The binder covers a mostly helical surface of an Hpt domain-containing protein from Azohydromonas. Leucines, an isoleucine and a phenylalanine lie there beside a serine-rich stretch, with charged residues, many of them arginines, at the margins.

The target sequence: MTRPDDRVPDAPPPAAGASAALLPVLDAASVQRLRELDPDGRNGLIARILDTFVESLVRHAREFAQARAAGDHDALRRVAHTLKSSSASVGALDLSRTCADVERRVREGDVAALDAPLDLLAAHLQRLLVLAGRAAADSR

We start from a three-helix minibinder of 66 residues: MSKSFEEFFKELKDLDEDLRVAFYKAAMEALPSAPDEEEQKKIEKAMEKWAKEAMKLIDEIDEEEE

The predicted pose of the binder on its target:
């Protein structure tokens, strides 16, 4: 039985640039390096990068939930691998570190106690998606 | 500049594909909009710096989870 609470719900597409709501929780040094790619903000780089990152989070959250429900550790490792790099590239370091832990555990066969790392990964995904307006805040 | 794009593309191929393309497009738009060669060079160096620091950060994260 599929549990909606364990999955990121689909939200309607937000207005362009809505993902800038993530900026306060991103690593400041990482954000500064992104700003230097578009020094006067003329090209709207940060907003466009973060919108794209959030769309990636939506897709990978679905893949993560599917892989977890199936007990598919290799799929979990692949999602974690991509999220590790993608989240680091924009400064979402809590998510990146958690993804690295999941990837390492699966790579090394240390899979008996994955539930806690997977719960933490899901929580970091949920937090970012709620901030970006792509998921409802949990009422728990 | 084309060399920087190739290095950027190679070093970050493990990103989500749409995100990697978004970085590439942002760079391709920023260079023609630069008012002069000096600003173009600054943007190119910022791309190289960003890619190097992103890869360094990913490596540090991997080491922390060892």
């Amino acid at each position: 039985m599929t549990r909606p609470d364990d999955r990121v719900p689909d939200a309607p597409p937000p207005a362009a640039g809505a993902s800038a709501a993530l900026l306060p929780v991103l690593d400041a040094a990482s954000v500064q390096r992104l700003r230097e790619l578009d020094p006067d903000g003329r090209n709207g780089l940060i907003a466009r990068i973060l919108d794209t990152f959030v769309e990636s989070l939506v897709r990978h959250a679905r893949e993560f939930a599917q892989a977890r429900a199936a007990g598919d550790h290799d799929a979990l490792r692949r999602v974690a691998h991509t999220l590790k790099s993608s989240s680091a590239s924009v400064g979402a370091l809590d998510l990146s570190r958690t993804c690295a832990d999941v990837e390492r555990r699966v790579r090394e066969g240390d899979v008996a106690a994955l539930d806690a790392p997977l719960d933490l990964l899901a929580a970091h995904l949920q937090r970012l998606l709620v901030l970006a307006g792509r998921a409802a805040a949990d009422s728990r | 500049m084309s060399k920087s794009f190739e290095e950027f593309f190679k070093e970050l191929k493990d990103l989500d594909e749409d995100l990697r393309v978004a970085f590439y497009k942002a760079a391709m738009e920023a260079l023609p909009s630069a008012p002069d060669e000096e600003e173009q060079k600054k943007i190119e160096k910022a791309m190289e710096k960003w890619a190097k620091e992103a890869m360094k950060l990913i490596d540090e994260i991997d080491e922390e989870e060892e």

Every structure and outcome here is a computational prediction, unconfirmed by experiment. Each design is made from the best one so far, the parent, and compared with it.

## Design 1

L15V with E65D is predicted to be tolerated, and the parent stays. In the binder's first loop, valine still rests against target Ser85 but trades Ser89 for Ser86. Binder Asp65 keeps the glutamate's contacts, so shortening seems to cost little.

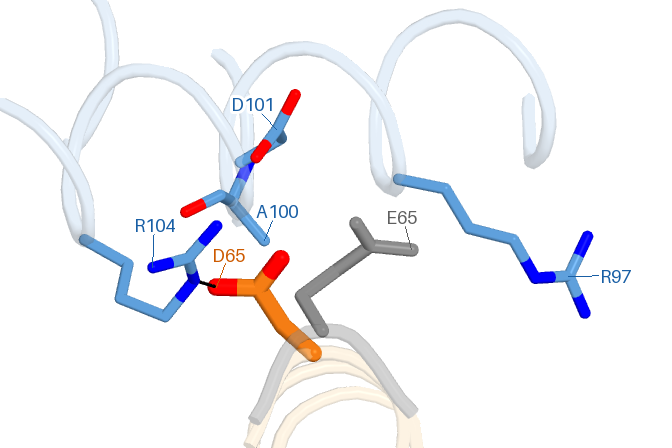
E65D is shown with the old side chain gray, the new one orange, and target Arg97, Ala100, Asp101 and Arg104 blue. Throughout, dashed lines are the polar contacts of just the one model drawn; only those that persist from model to model count as bonds in the text.

## Design 2

L15T, A22T and I58T together are predicted to be damaging. Binder Thr15 loses leucine's packing against target Ser85 and Ser89, and binder Thr22 only grazes target Thr52. Binder Thr58 stays in contact. Looser packing may explain the loss.

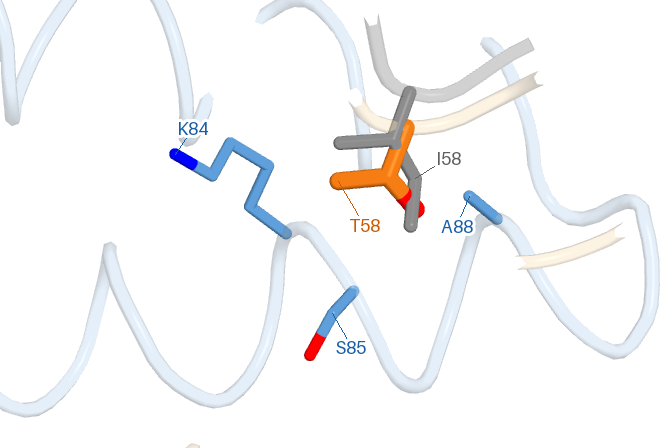
I58T is shown beside target Lys84, Ser85 and Ala88.

## Design 3

The combination of E11A, A30V and D62N is predicted to be strongly advantageous and becomes the parent. On the binder's second helix, Val30 settles against target Asp38 and Asn43, a loop that alanine hardly reaches. On the third, Asn62 swaps a salt bridge with target Lys84 for a hydrogen bond and removes a negative charge near target Glu103. Either could help, while binder position 11 makes no lasting contact, but we cannot separate their contributions.

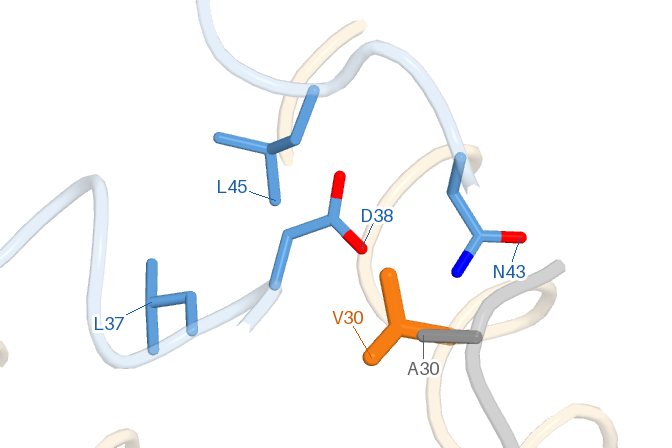
A30V appears with target Leu37, Asp38, Asn43 and Leu45.

## Design 4

L19T with E39L is predicted to be severely damaging, leaving no reliable binding arrangement. The parent's Leu19, on the second helix, nestles among target Ile49, Thr52, Phe53 and Ser86. Smaller, more polar threonine probably suits this largely hydrophobic patch poorly, although E39L may contribute.

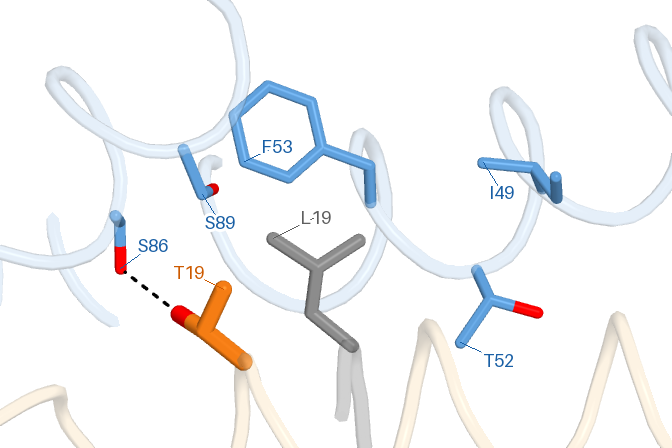
L19T is shown among target Ile49, Thr52, Phe53 and Ser86.

## Design 5

Next come F8L, A22L and M47R, predicted to be highly damaging. The binder cannot be placed with confidence. In the parent, Ala22 lies against target Thr52 and Met47 against target Leu37, so crowding at the first site or charge at the second are plausible causes.

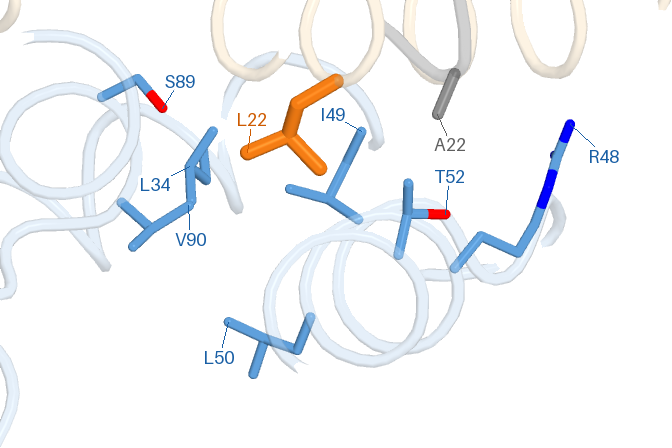
A22L is overlaid on the parent's pose near target Arg48, Ile49 and Thr52.

## Design 6

Pairing S33Y with I58A is predicted to be very damaging. Tyrosine forfeits the hydrogen bond from binder Ser33 to target Asn43, while alanine gives up isoleucine's packing against target Lys84, Ser85 and Ala88. Either loss could matter.

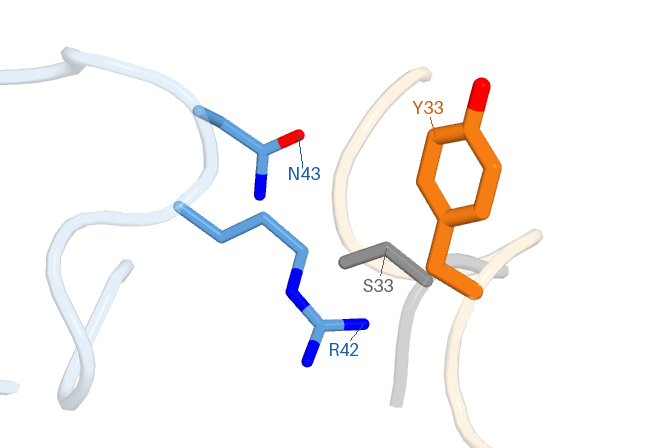
S33Y appears beside target Arg42 and Asn43.

## Design 7

D14N and L57M are predicted to be damaging. Binder position 14 remains marginal, and Met57 keeps target Leu93 while adding Ala88, so the local contacts offer no clear explanation. Elsewhere, binder Asp16 and Phe23 lose some packing.

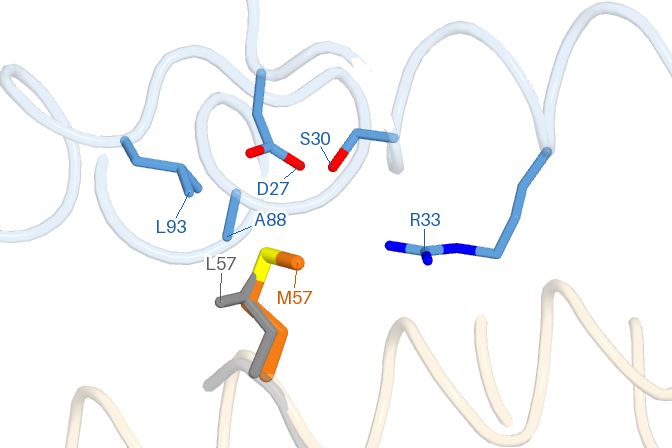
L57M is shown with target Ser30, Arg33, Ala88 and Leu93.

## Design 8

Together, V30S, K49R and E65P are predicted to be severely damaging, and no dependable complex emerges. Serine may lose valine's fit against the target loop, and proline may distort the end of the third helix. Arginine retains the charge with which binder Lys49 pairs with target Glu36.

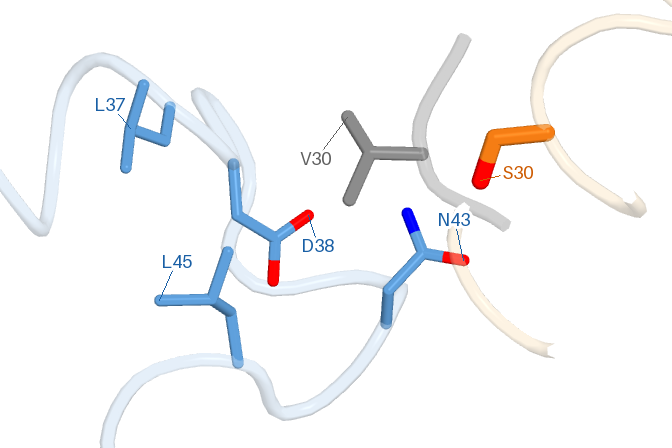
V30S is laid onto the parent's pose beside target Leu37, Asp38 and Asn43.

## Design 9

A22Y, V30A and L57F are predicted to be strongly damaging. Binder Phe57 spreads over more of the target, but Ala30 loses target Asp38, and binder Leu19 loses target Phe53. Perhaps bulky Tyr22, one turn from Leu19, displaces the binder's second helix.

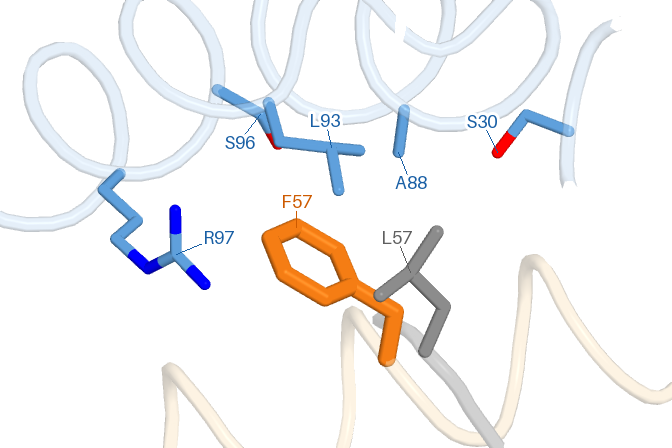
L57F appears among target Ala88, Leu93, Ser96 and Arg97.

## Design 10

The replacements E29Q, P35W and E39L are predicted to be highly damaging. Neutral glutamine cannot keep binder Glu29's salt bridge to target Arg48, and losing proline may alter the binder's second loop. With no trustworthy placement of the binder, these remain guesses.

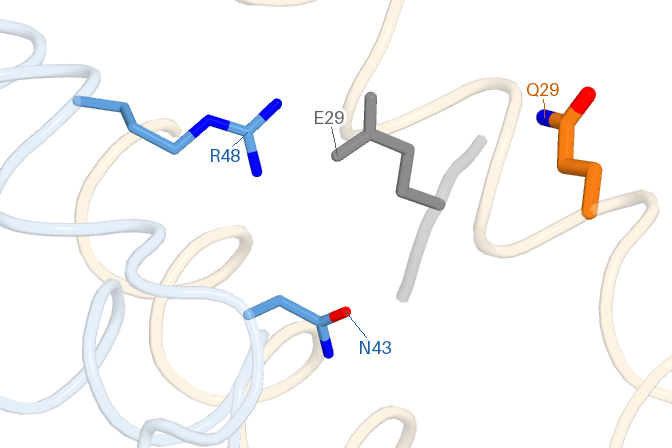
E29Q is superimposed on the parent's pose near target Asn43 and Arg48.

## Design 11

D16N, L19A and E64N are predicted to be severely damaging, leaving the binder's position uncertain. The amides remove charges that pair with target Arg59 and Arg97, and alanine lacks leucine's reach into the hydrophobic patch. Several supports probably go at once.

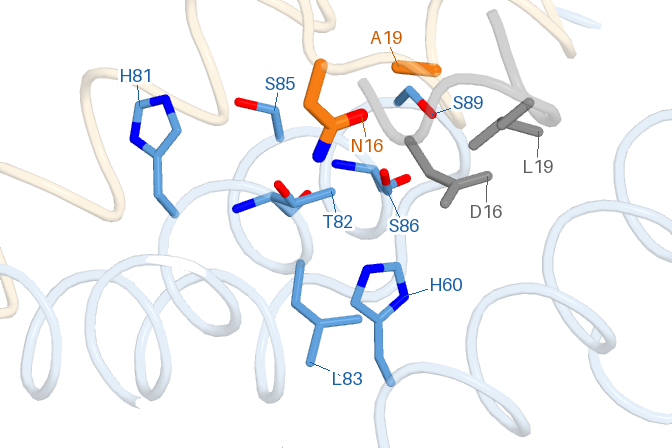
D16N and L19A are overlaid on the parent's pose near target His60, Thr82 and Ser86.

## Design 12

Combining L15H, L57I and N62Q is predicted to be very damaging. Binder His15 gains hydrogen bonds to target Ser85 and Ser89, and Gln62 keeps the bond to target Lys84. But binder Ile57, branched closer to the backbone than leucine, only brushes target Leu93. The new bonds may not repay lost packing and the cost of burying histidine.

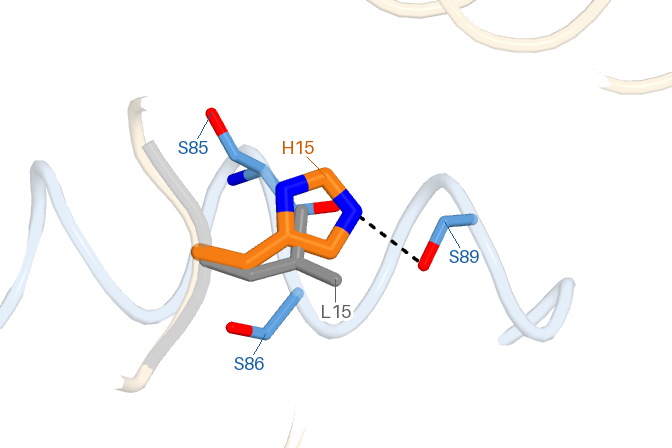
L15H is shown against target Ser85, Ser86 and Ser89.

## Design 13

L19N, E29Y and E64D are predicted to be strongly damaging. Binder Asn19 exchanges leucine's hydrophobic packing for a hydrogen bond to target Ser86, probably a poor trade. The salt bridges to target Arg48 and Arg97 also disappear.

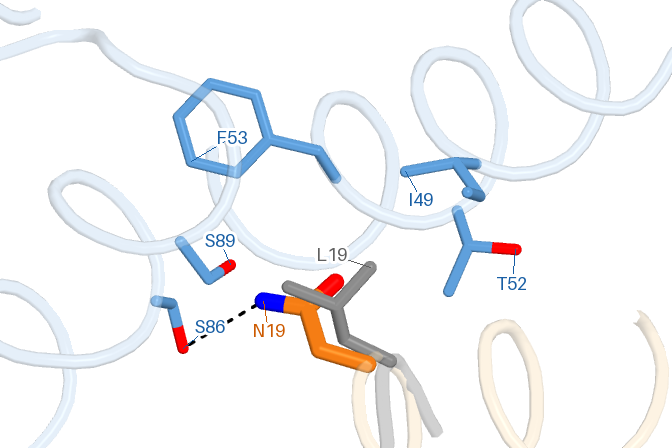
L19N appears with target Ile49, Thr52, Phe53 and Ser86.

## Design 14

D14H with E64D is predicted to be damaging. Binder His14 gains a backbone hydrogen bond to target Ser85, but binder Asp64 loses the salt bridge to target Arg97. Aspartate has glutamate's charge, apparently without the necessary reach.

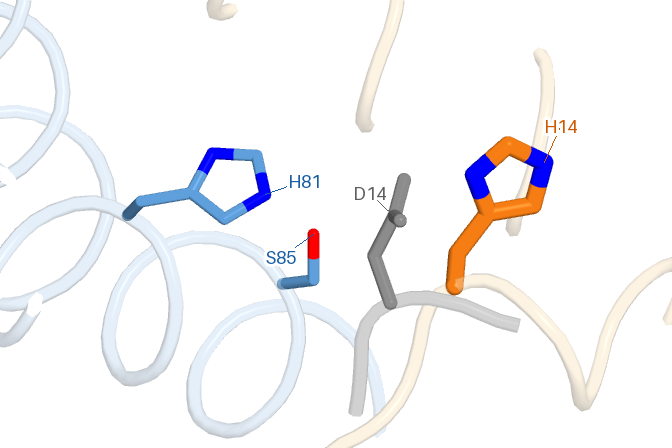
D14H is shown beside target His81 and Ser85.

## Design 15

A27V with A54Q is predicted to be advantageous, and both are carried forward. Unlike alanine, Gln54 on the binder's third helix reaches target Ser89 and hydrogen-bonds to the backbone of target Ser85. Filling that space may help. Binder Val27 makes no steady target contact, though it could act within the fold.

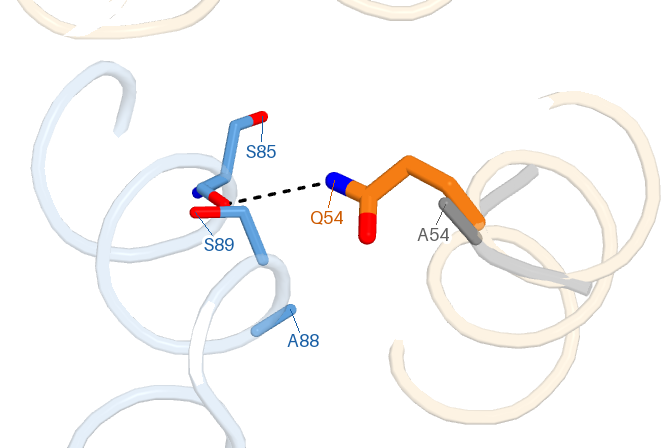
A54Q appears near target Ser85, Ala88 and Ser89.

## Design 16

F23A, E64N and E65D are predicted to be damaging. Removing the ring of binder Phe23 sacrifices packing against target Leu34, Ile49 and Ser89, and binder Asn64 lets go of target Arg97. A new salt bridge from binder Asp65 to target Arg104 seems insufficient compensation.

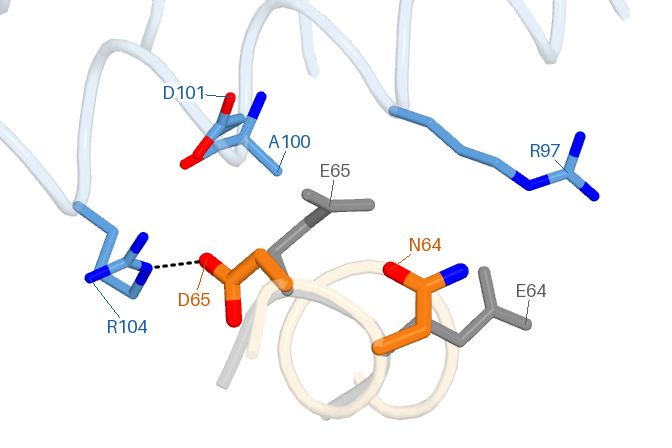
E65D and E64N are shown with target Arg97, Ala100, Asp101 and Arg104.

## Design 17

F5L and I61L are predicted to be tolerated, leaving the parent in place. Binder position 5 stays off the interface. Binder Leu61 keeps target Arg97 and trades Ser96 for Lys84 and Ala100. Gains around binder Gln54 may offset the loss of Glu64's salt bridge.

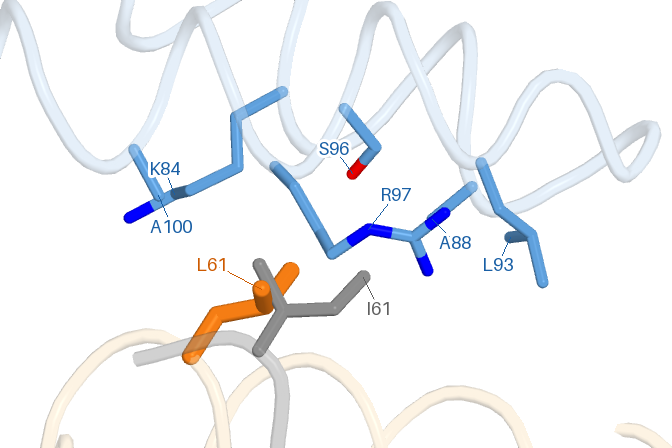
I61L appears among target Lys84, Ser96, Arg97 and Ala100.

## Design 18

D18N, E29D and Q54L are predicted to be tolerated, without displacing the parent. Binder Asn18 loses the salt bridge to target Arg59, while Asp29 keeps the one to target Arg48. Binder Leu54 rests against target Ala88 and Ser89 without glutamine's hydrogen bond, suggesting that filling this space matters more than the bond.

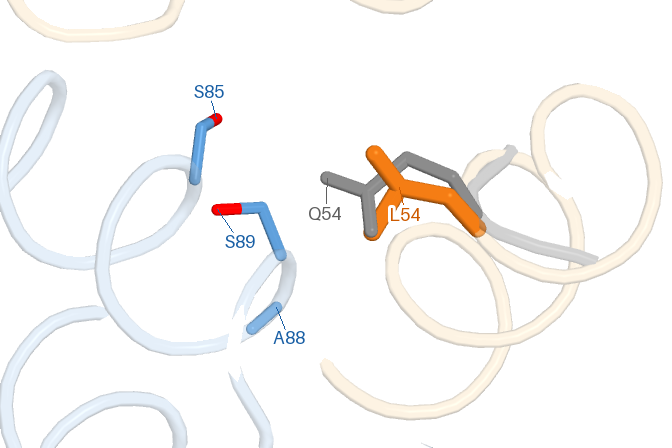
Q54L is shown near target Ser85, Ala88 and Ser89.

## What the target wants

The best design overall is Design 15, carrying E11A, A27V, A30V, A54Q and D62N, which together are predicted to be strongly advantageous over the start.

Its sequence: MSKSFEEFFKALKDLDEDLRVAFYKAVMEVLPSAPDEEEQKKIEKAMEKWAKEQMKLIDEINEEEE

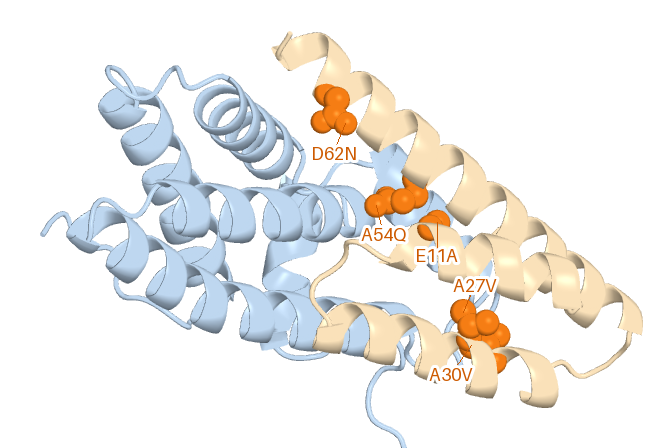
The final complex shows the target pale blue, the binder pale orange, and side chains that differ from the start as orange spheres.

Because replacements always come in groups, our lessons about single positions are inferences. The predictions favor a hydrophobic center, with binder Leu19 and Phe23 covering target Leu34, Ile49 and Phe53, and a small Ala22 beside them. Binder Met47 and Trp50 cover target Leu37, though the tryptophan is never varied. Binder Leu15, Leu57 and Ile58 supply aliphatic packing along target Lys84 to Leu93, and glutamine or leucine fills position 54.

Toward the edges, the predictions favor binder Val30 and Ser33 against the target loop around Asn43, and neutral Asn62 beside target Lys84. They also favor acids at binder positions 16, 29 and 64, facing target Arg59, Arg48 and Arg97 respectively, with glutamate's length at 64.

They argue against small or polar residues at binder position 19, bulk at 22, and trimming 23, 30 or 58. Throughout, a new hydrogen bond or salt bridge appears to be an unreliable substitute for lost packing.